# A minibinder against an IrrE N-terminal-like domain

The starting design is an 86-residue minibinder that lays a short strand and several helices against its target, an IrrE N-terminal-like domain-containing protein from Eubacteriales.

Target sequence: MTTTESLLDLIEQNNIEVYLGSMPAAKSASANIGDDYYIALDEQSLESTAEARCRLAHEAGHCITGSFYNLYAPLDRRSKHERRADKWAVKKLIPKDELETQLRQGLEPYELAEYFNVTENYIHKAIEFYFECGMS

Starting binder sequence: VRLEMSGSSEEFLSAAQKLRKIIKKKPKKMDKEEIIELLKSNKIFGDFMSGIMENREEREKSKGKNGYSSQRERLLRLLGIDDDEQ

Co-folded model of the target and the binder:
Amino acid sequence: MTTTESLLDLIEQNNIEVYLGSMPAAKSASANIGDDYYIALDEQSLESTAEARCRLAHEAGHCITGSFYNLYAPLDRRSKHERRADKWAVKKLIPKDELETQLRQGLEPYELAEYFNVTENYIHKAIEFYFECGMS
Amino acid sequence: VRLEMSGSSEEFLSAAQKLRKIIKKKPKKMDKEEIIELLKSNKIFGDFMSGIMENREEREKSKGKNGYSSQRERLLRLLGIDDDEQ
């Protein structure tokens, strides 16, 4: 089972609905409304399968970890919500042991991005997350 | 019912503040249908909600066939999943 298939299975198991749309303000977004979870991807602005995989995993991270801002409460802690969603997505798309193996083989960031089918930005996030200390 | 969002762009955050002002004036939490209508009325969140509503209508019309919509096929292609046997 591929990583993408595993991600889609997890999304279905958690009753998260995914929709394609046109959203000028963002490449993706997600929401919790009642007991339901929704992800929207902007089909027009996503430029590659790698980017689409990263955005989907990121929004799934919001849904699964509950890292949302609540419209009934003051809108704060936004950077923590984004960091938690990215952390979850990195763990799903770029397993630490596999990343270490490829790093030991001397792969450059662009080669790692191809290997994992993610954006280079997500490779940089993964390295920061796994191997750099102390950001909250 | 609960209403929680993602999205950290200035447009999303500005839209969220406007919705929050409306929500705070309500004497009770809104039900799901009320929330959906509120989101549909907002310029930024309306696009998000249109995708949800279009997909639900498509699924209702296609009940009794294979149960999946053309949106699902487009999603799989976007993610690089080939159209293999199911």

The binder's strand pairs with target Ser30 and Asn32. On the binder's third helix, Phe48 rests among target Met23, Ala29, Ala31, Tyr38 and Ala40. On its fourth, Leu75, Leu78 and Leu79 cover a hydrophobic patch including target Val18, Leu20 and Ala52.

All structures and outcomes here are computed, and none has been tested experimentally. Each candidate makes substitutions in the incumbent, the best binder so far, and is compared with it.

## The strand and its surroundings

Does R2K+S6V+K40A undermine what the starting design does well?

Prediction: No, it keeps pace, and the starting design stays. Val6 gives up serine's side-chain hydrogen bonds to target Ser30 and Glu59 but retains the backbone pairing and contact with target His62 and Phe68, suggesting the hydroxyl is dispensable. Lys2 trades a hydrogen bond to target Asn32 for a salt bridge with target Asp35. Binder position 40 has no steady contact either way.

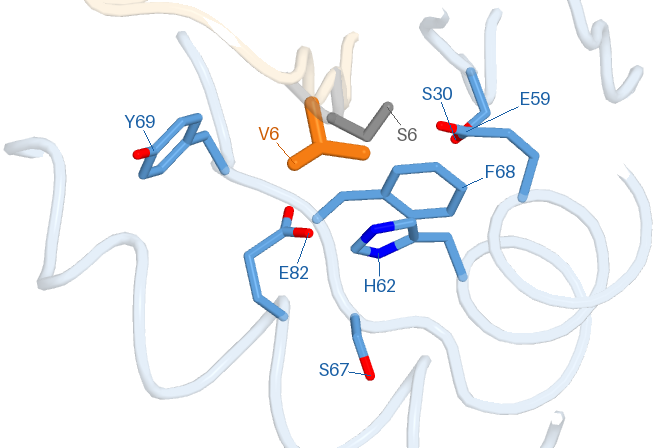
S6V near target Ser30, Glu59, His62 and Phe68, with the old side chain gray, the new one orange and target residues blue. The close-ups each come from a single predicted structure, whose polar contacts are dashed; a bond that most other predictions lack is treated as absent in the text.

True or false: would R2Y+S6E+F48M boost predicted affinity?

Prediction: False; affinity goes down. The strand slips, with Tyr2 pairing with target Asn32 and Glu6 with target Lys27 and Ser28. Glu6 forms a salt bridge with target Arg55 but sits near the like charge of target Glu82. Met48 retains only target Ala29 and Ala40 from phenylalanine's pocket. Either disturbance could be responsible.

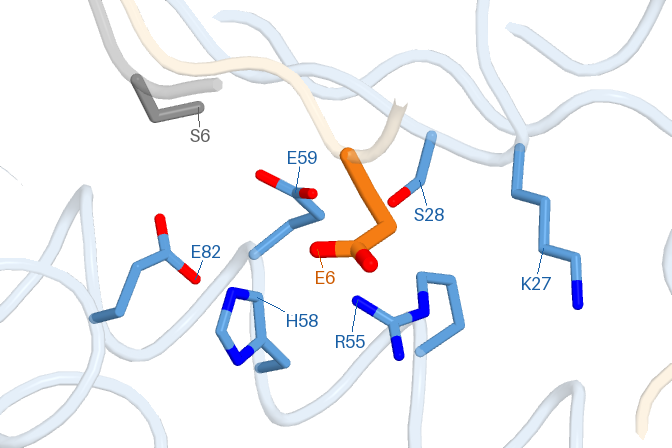
S6E near target Lys27, Ser28, Arg55 and Glu82, with the old binder laid onto the new pose.

Does binding rise after S6T+D47N+L75I?

Prediction: Yes, it rises, and this candidate becomes the incumbent. The pose shifts. Thr6 loses serine's side-chain hydrogen bonds but stays paired with target Ser30, and its branched shape generally suits strands. Asn47 exchanges contact with target Met23 for a hydrogen bond to the backbone of target Ser22. Ile75 keeps target Val18 and reaches Leu8 instead of Leu20. The gain belongs to the set, since no substitution is tested alone.

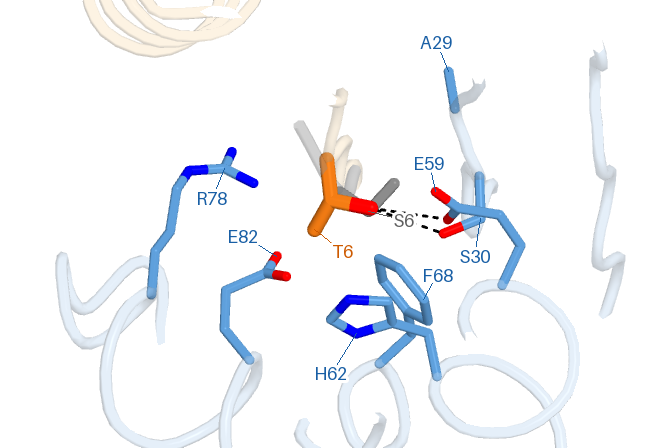
S6T beside target Ser30, Glu59, His62 and Phe68.

Does S8T+M49Q+R72Y undermine the new incumbent?

Prediction: Yes, severely; no reliable pose emerges. In the incumbent, Ser8 hydrogen-bonds to the backbone of target Lys27 and Ser28, Met49 grazes target Ile33, and Arg72 forms salt bridges with target Asp9 and Glu12. Tyrosine cannot supply that charge, a plausible cost, but there are no dependable new contacts to inspect.

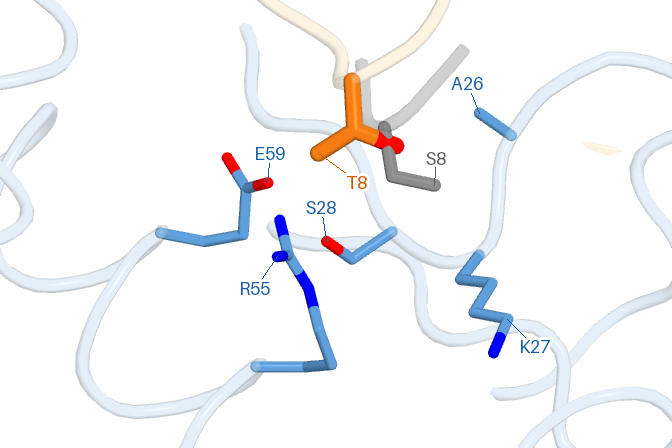
S8T with target Ala26, Lys27 and Ser28.

## The helical faces

True or false: would Q17R+L79I boost predicted affinity?

Prediction: False; affinity drops sharply. Neither Gln17 nor Arg17 holds a steady target contact. Ile79 keeps leucine's contacts with target Ala52 and Arg53 and adds Leu56. Elsewhere, binder Ser8 loses its bonds to target Lys27 and Ser28, but the contacts at the substituted positions do not explain so large a decline.

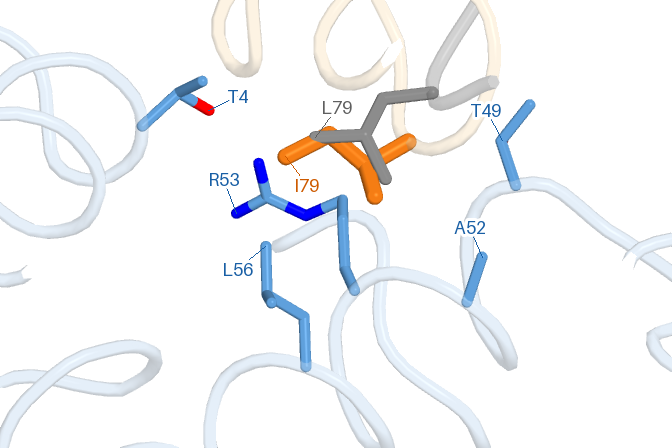
L79I among target Ala52, Arg53 and Leu56.

Does binding rise after E11K+K24R+F48L?

Prediction: No, it falls. Leu48 retains target Tyr19, Met23 and Ala40 but loses Ala31, Tyr38 and Ile39, so it probably fills the pocket less well than a flat aromatic ring. Lys11 touches target Ala25 as glutamate does, and Arg24 only brushes target Leu71.

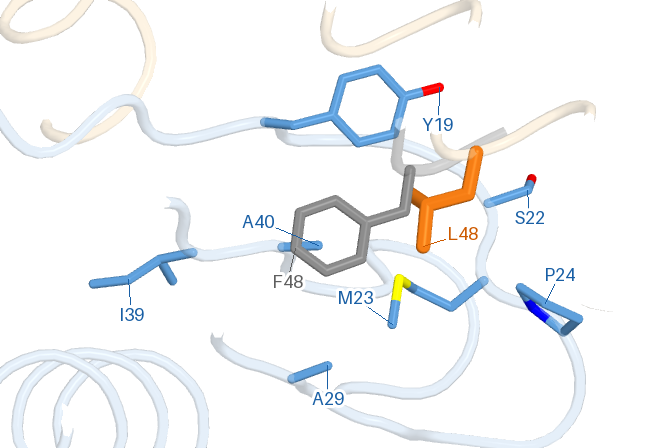
F48L with target Tyr19, Met23, Ile39 and Ala40.

Does K24R+L39Q+Q71S undermine the incumbent?

Prediction: Yes, badly, leaving no trustworthy pose. In the incumbent, Lys24 has no steady partner and Leu39 grazes target Ile33, while Gln71 hydrogen-bonds to the backbone of target Ile16 and Val18. Serine may be too short to bridge that gap, and a polar residue at binder position 39 could also unsettle the fold.

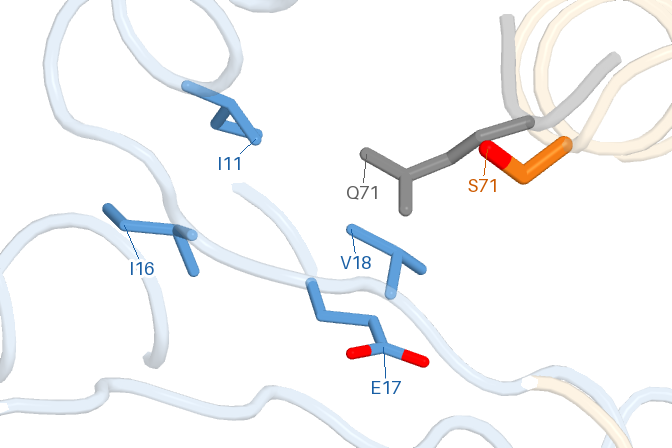
Q71S near target Ile16, Glu17 and Val18.

## The amino terminus and nearby contacts

True or false: would R2V+E11F boost predicted affinity?

Prediction: False; affinity is far lower. Val2 preserves arginine's backbone pairing with target Gly34, and Phe11 meets target Ala25 just as glutamate does. Binder Ile35 loses target Ile33 and binder Phe48 loses target Tyr19. Both substitutions swap charge for hydrophobic surface without finding new partners, though the contacts leave the size of the loss unexplained.

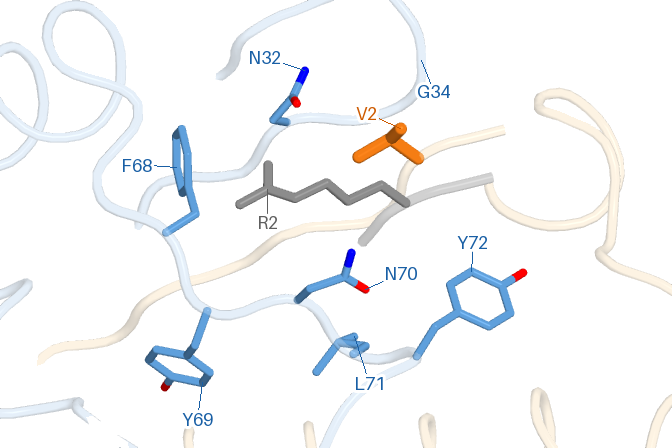
R2V near target Asn32 and Gly34.

Does binding rise after E4R+I52T+R74L?

Prediction: No, it falls. Arg4 keeps glutamate's backbone pairing and adds hydrogen bonds to target Asn32 and Tyr37. Thr52 loses isoleucine's contact with target Val18 and puts a hydroxyl against target Tyr19 and Tyr38, where a nonpolar group may fit better. Leu74, like arginine, only skims target Leu20. Extra hydrogen bonds do not guarantee a better design.

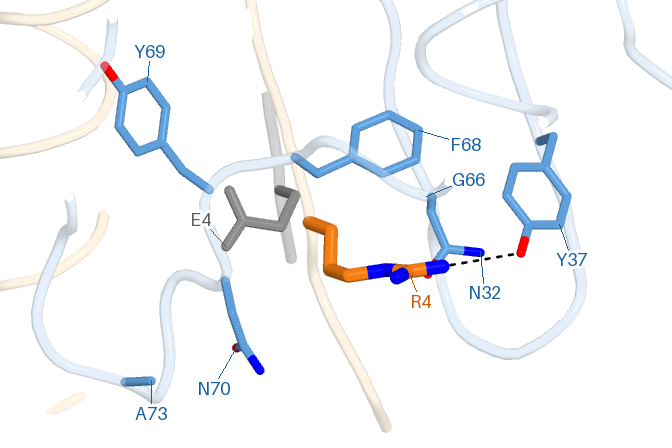
E4R with target Asn32, Tyr37, Phe68 and Asn70.

Does K32A+Y68E undermine the incumbent?

Prediction: Yes, by a wide margin. Ala32 cannot form lysine's salt bridge with target Asp36. Binder Tyr68 lies against target Glu12 and Asn15, whereas Glu68 has no steady contact, perhaps because the acidic surface repels it. The strand also slips, with binder Arg2 replacing Glu4 opposite target Asn32.

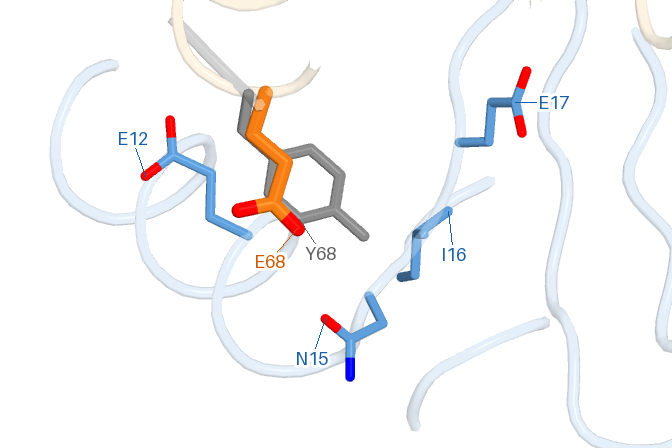
Y68E near target Glu12 and Asn15.

True or false: would R2F+E4V+M5V boost predicted affinity?

Prediction: False; affinity drops steeply. Phe2 and Val4 lose the backbone pairing that arginine and glutamate make with target Gly34 and Asn32, and Val5 only grazes methionine's partner, target Ala31. Binder Ser8 also comes away from target Ser28. Although valine generally favors strands, this combination appears to loosen the pairing.

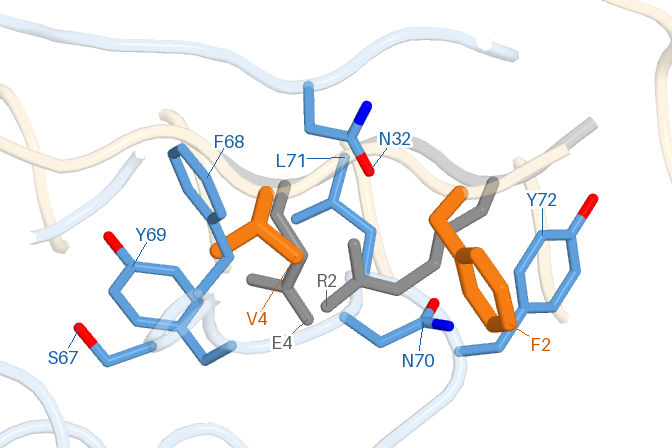
R2F+E4V near target Asn32, Phe68 and Asn70.

## The fourth helix

Does binding rise after E11Y+K24V+R72V?

Prediction: No, it falls a long way. Val72 loses arginine's salt bridges with target Asp9 and Glu12 and its contact with target Leu8. Tyr11 still meets target Ala25, and Val24 makes only glancing contacts. As with R72Y, removing the positive charge is a likely contributor.

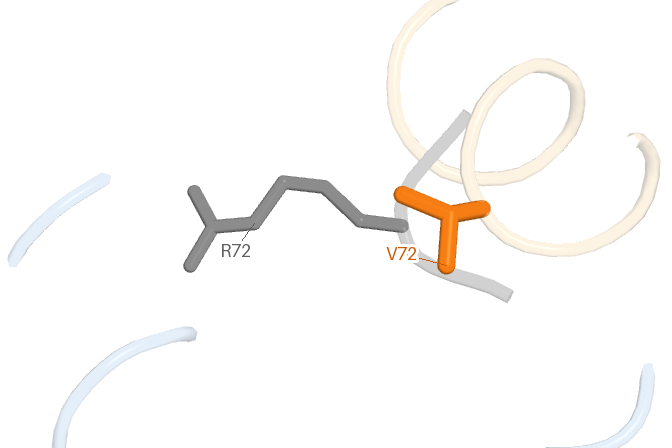
R72V with the old binder laid onto the new pose and no target residue close enough to draw.

Does L13M+K43Q+L78V undermine the incumbent?

Prediction: Yes, it does. Leu78 reaches target Leu20, Leu41, Glu43 and Ala52, but the shorter Val78 keeps only Leu20, probably leaving the patch underfilled. Binder Gln71 also loses its bonds to target Ile16 and Val18. Met13 gains contact with target Tyr69, while Gln43, like lysine, hardly meets target Pro24.

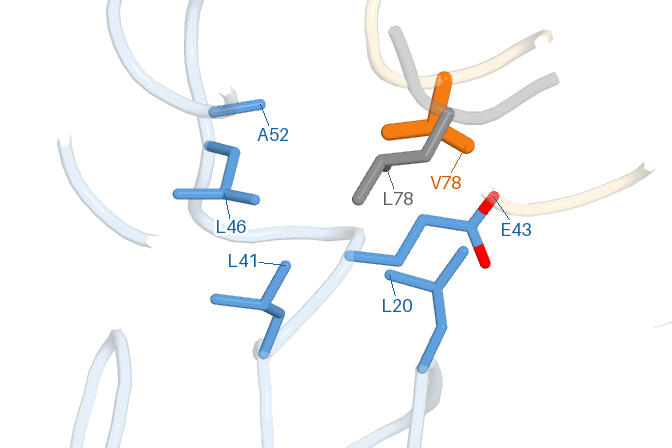
L78V among target Leu20, Leu41, Glu43 and Ala52.

True or false: would L78M+L79Q boost predicted affinity?

Prediction: False; affinity goes down. Met78 keeps target Leu20 and Ala52 but not Leu41 or Glu43. Gln79 trades leucine's contact with target Ala52 for hydrogen bonds to target Thr4, Thr49 and Arg53, and binder Gln71 moves to the backbone of target Leu20. The polar contacts may not repay the lost hydrophobic cover.

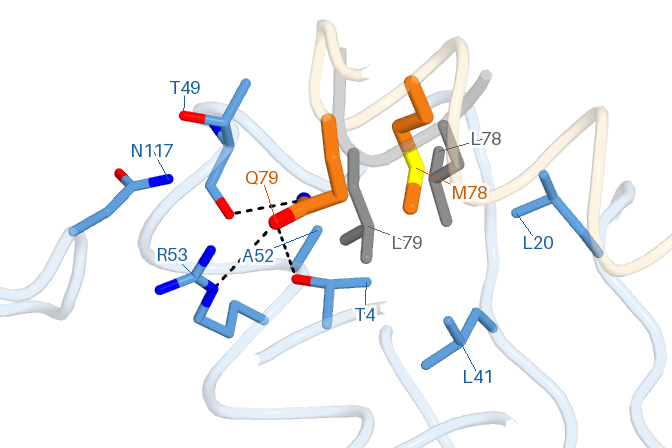
L78M+L79Q with target Thr4, Leu20, Thr49, Ala52 and Arg53.

## Around the target's sheet

Does binding rise after F48Y+R59L?

Prediction: No, it falls sharply. Tyr48 keeps target Met23 and Ala40 and gains Ala29, but loses Tyr19, Ala31, Tyr38 and Ile39, suggesting the pocket accommodates a hydroxyl poorly. Leu59 gives up arginine's salt bridge with target Glu17. The pose shifts and the strand changes register.

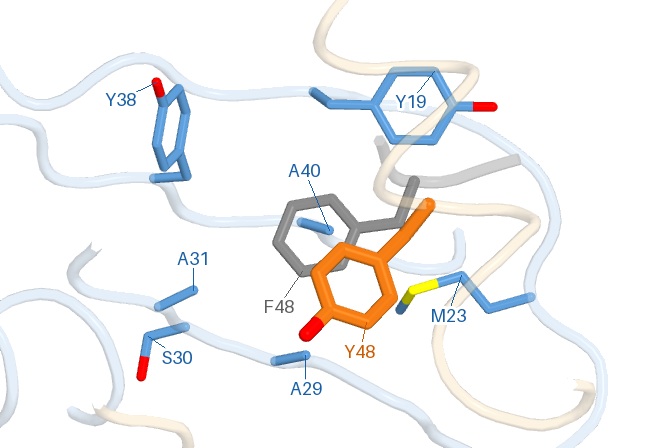
F48Y among target Tyr19, Met23, Ala31, Tyr38 and Ala40.

Does E4F+E11D undermine the incumbent?

Prediction: Yes, it sets it back. The pose shifts, and Phe4 pairs with target Ser30 instead of Asn32, its ring lying among target His62, Tyr69 and His81. The shorter Asp11 loses target Ala25. The ring may draw the strand into a less favorable register.

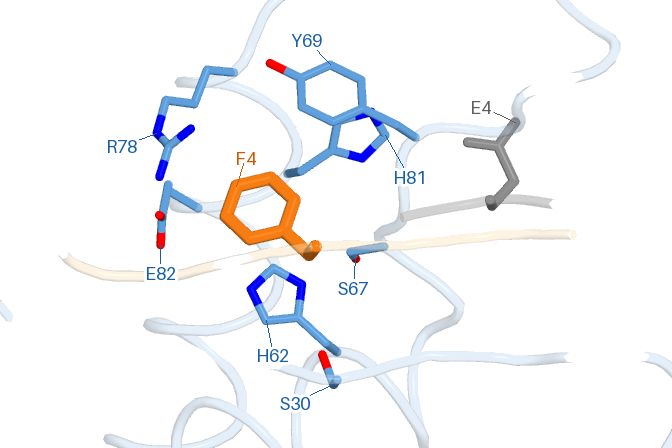
E4F with target Ser30, His62, Tyr69 and His81, the old binder laid onto the new pose.

True or false: would R72W+L78V+Q86Y boost predicted affinity?

Prediction: False; affinity is much lower. Trp72 loses arginine's salt bridges and merely brushes target Leu8, while Val78 again holds only target Leu20. Tyr86 leaves target Thr2 for Glu5 and Leu8 and hydrogen-bonds to target Asp9, which apparently cannot offset those losses.

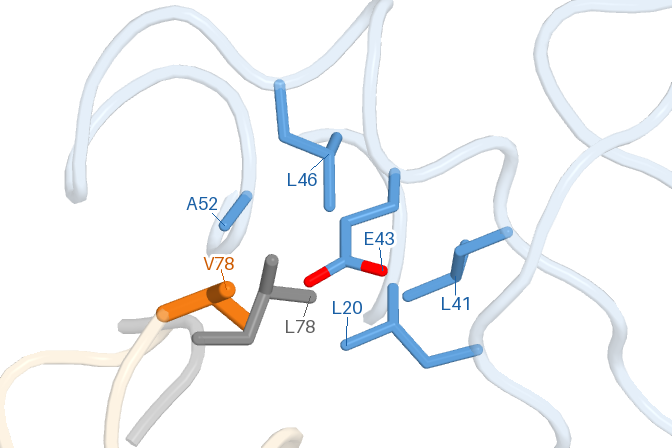
L78V near target Leu20, Leu41, Leu46 and Ala52.

Does binding rise after T6S+I36L?

Prediction: No, it falls heavily. The restored Ser6 hydrogen-bonds to target Ser28, His58 and Glu59 but loses threonine's pairing with target Ser30, and the strand slips. Leu36 contacts target Ile33 more firmly than isoleucine does. Branching at binder position 6 may help hold the register, although serine holds it in the starting design.

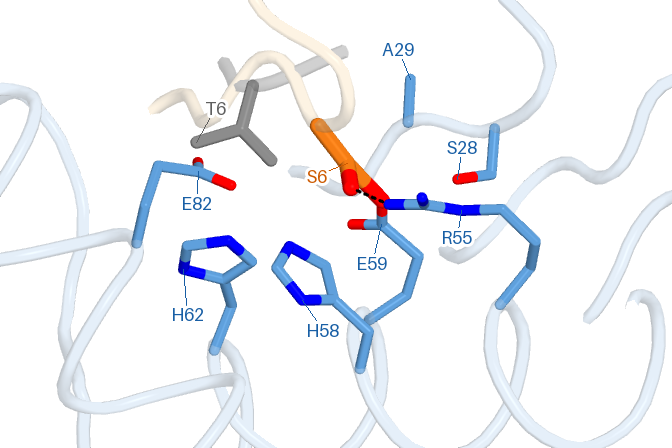
T6S near target Ser28, His58, Glu59 and His62.

Does I52V+Y68F undermine the incumbent?

Prediction: No, it builds on it and becomes the incumbent. Val52 loses target Val18 but keeps Glu17, Tyr19 and Tyr38, the same partners as Thr52 without the hydroxyl. Binder Phe68 gives up tyrosine's hydrogen bond to target Asn15 yet stays against Glu12 and Asn15. Binder Met53 and Asn55 gain contact with target Tyr38 and Glu17, respectively, hinting at a snugger third helix. Neither substitution can be credited alone.

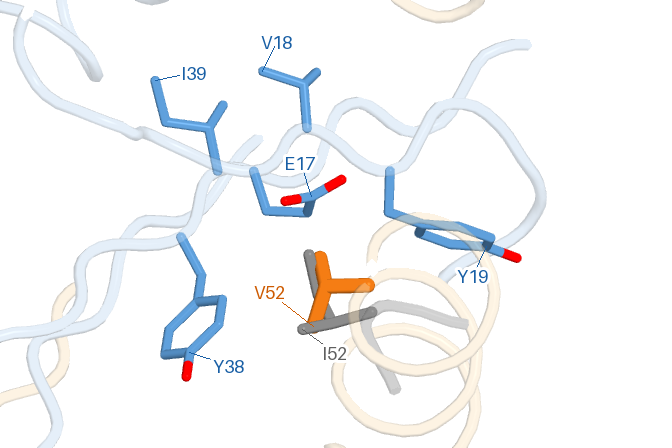
I52V beside target Glu17, Val18, Tyr19 and Tyr38.

## What this target wants

The best design carries S6T+D47N+I52V+Y68F+L75I. It is predicted to bind far better than the start, with a confidently modelled interface.

Final binder sequence: VRLEMTGSSEEFLSAAQKLRKIIKKKPKKMDKEEIIELLKSNKIFGNFMSGVMENREEREKSKGKNGFSSQRERILRLLGIDDDEQ

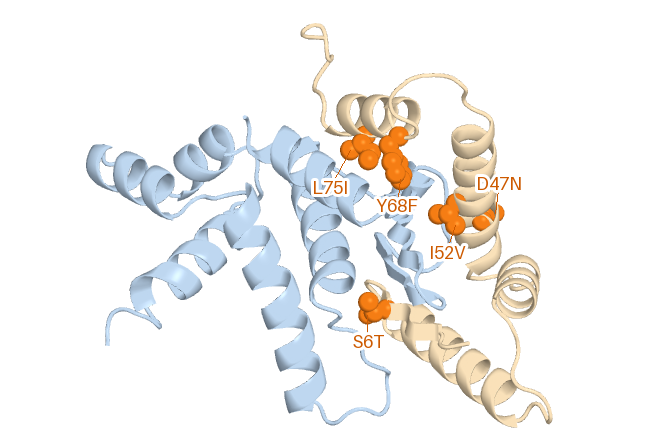
The final complex, with the target pale blue, the binder pale orange and side chains that differ from the start as orange spheres.

Because substitutions come in groups, preferences at single positions are inferences. The predictions favor a strand in register, with binder Arg2, Glu4, Thr6 and Ser8 paired with target Gly34, Asn32, Ser30 and Ser28. A small branched residue appears to suit binder position 6.

They favor nonpolar side chains of fitting size on the binder: Phe48 in the pocket around target Met23, Ala31 and Tyr38, Val52 against target Tyr19 and Tyr38, Phe68 by target Asn15, and Ile75, Leu78 and Leu79 across target Leu8, Val18, Leu20 and Ala52.

Around these, they favor binder Lys32, Arg59 and Arg72 facing target Asp36, Glu17 and the Asp9 and Glu12 pair, respectively, with binder Asn47 and Gln71 bonding to target backbone. They weigh against removing those positive charges, placing glutamate near the target's acids, replacing binder Phe48 or Leu78, adding aromatics to the binder's amino terminus, and trading hydrophobic fit for extra hydrogen bonds.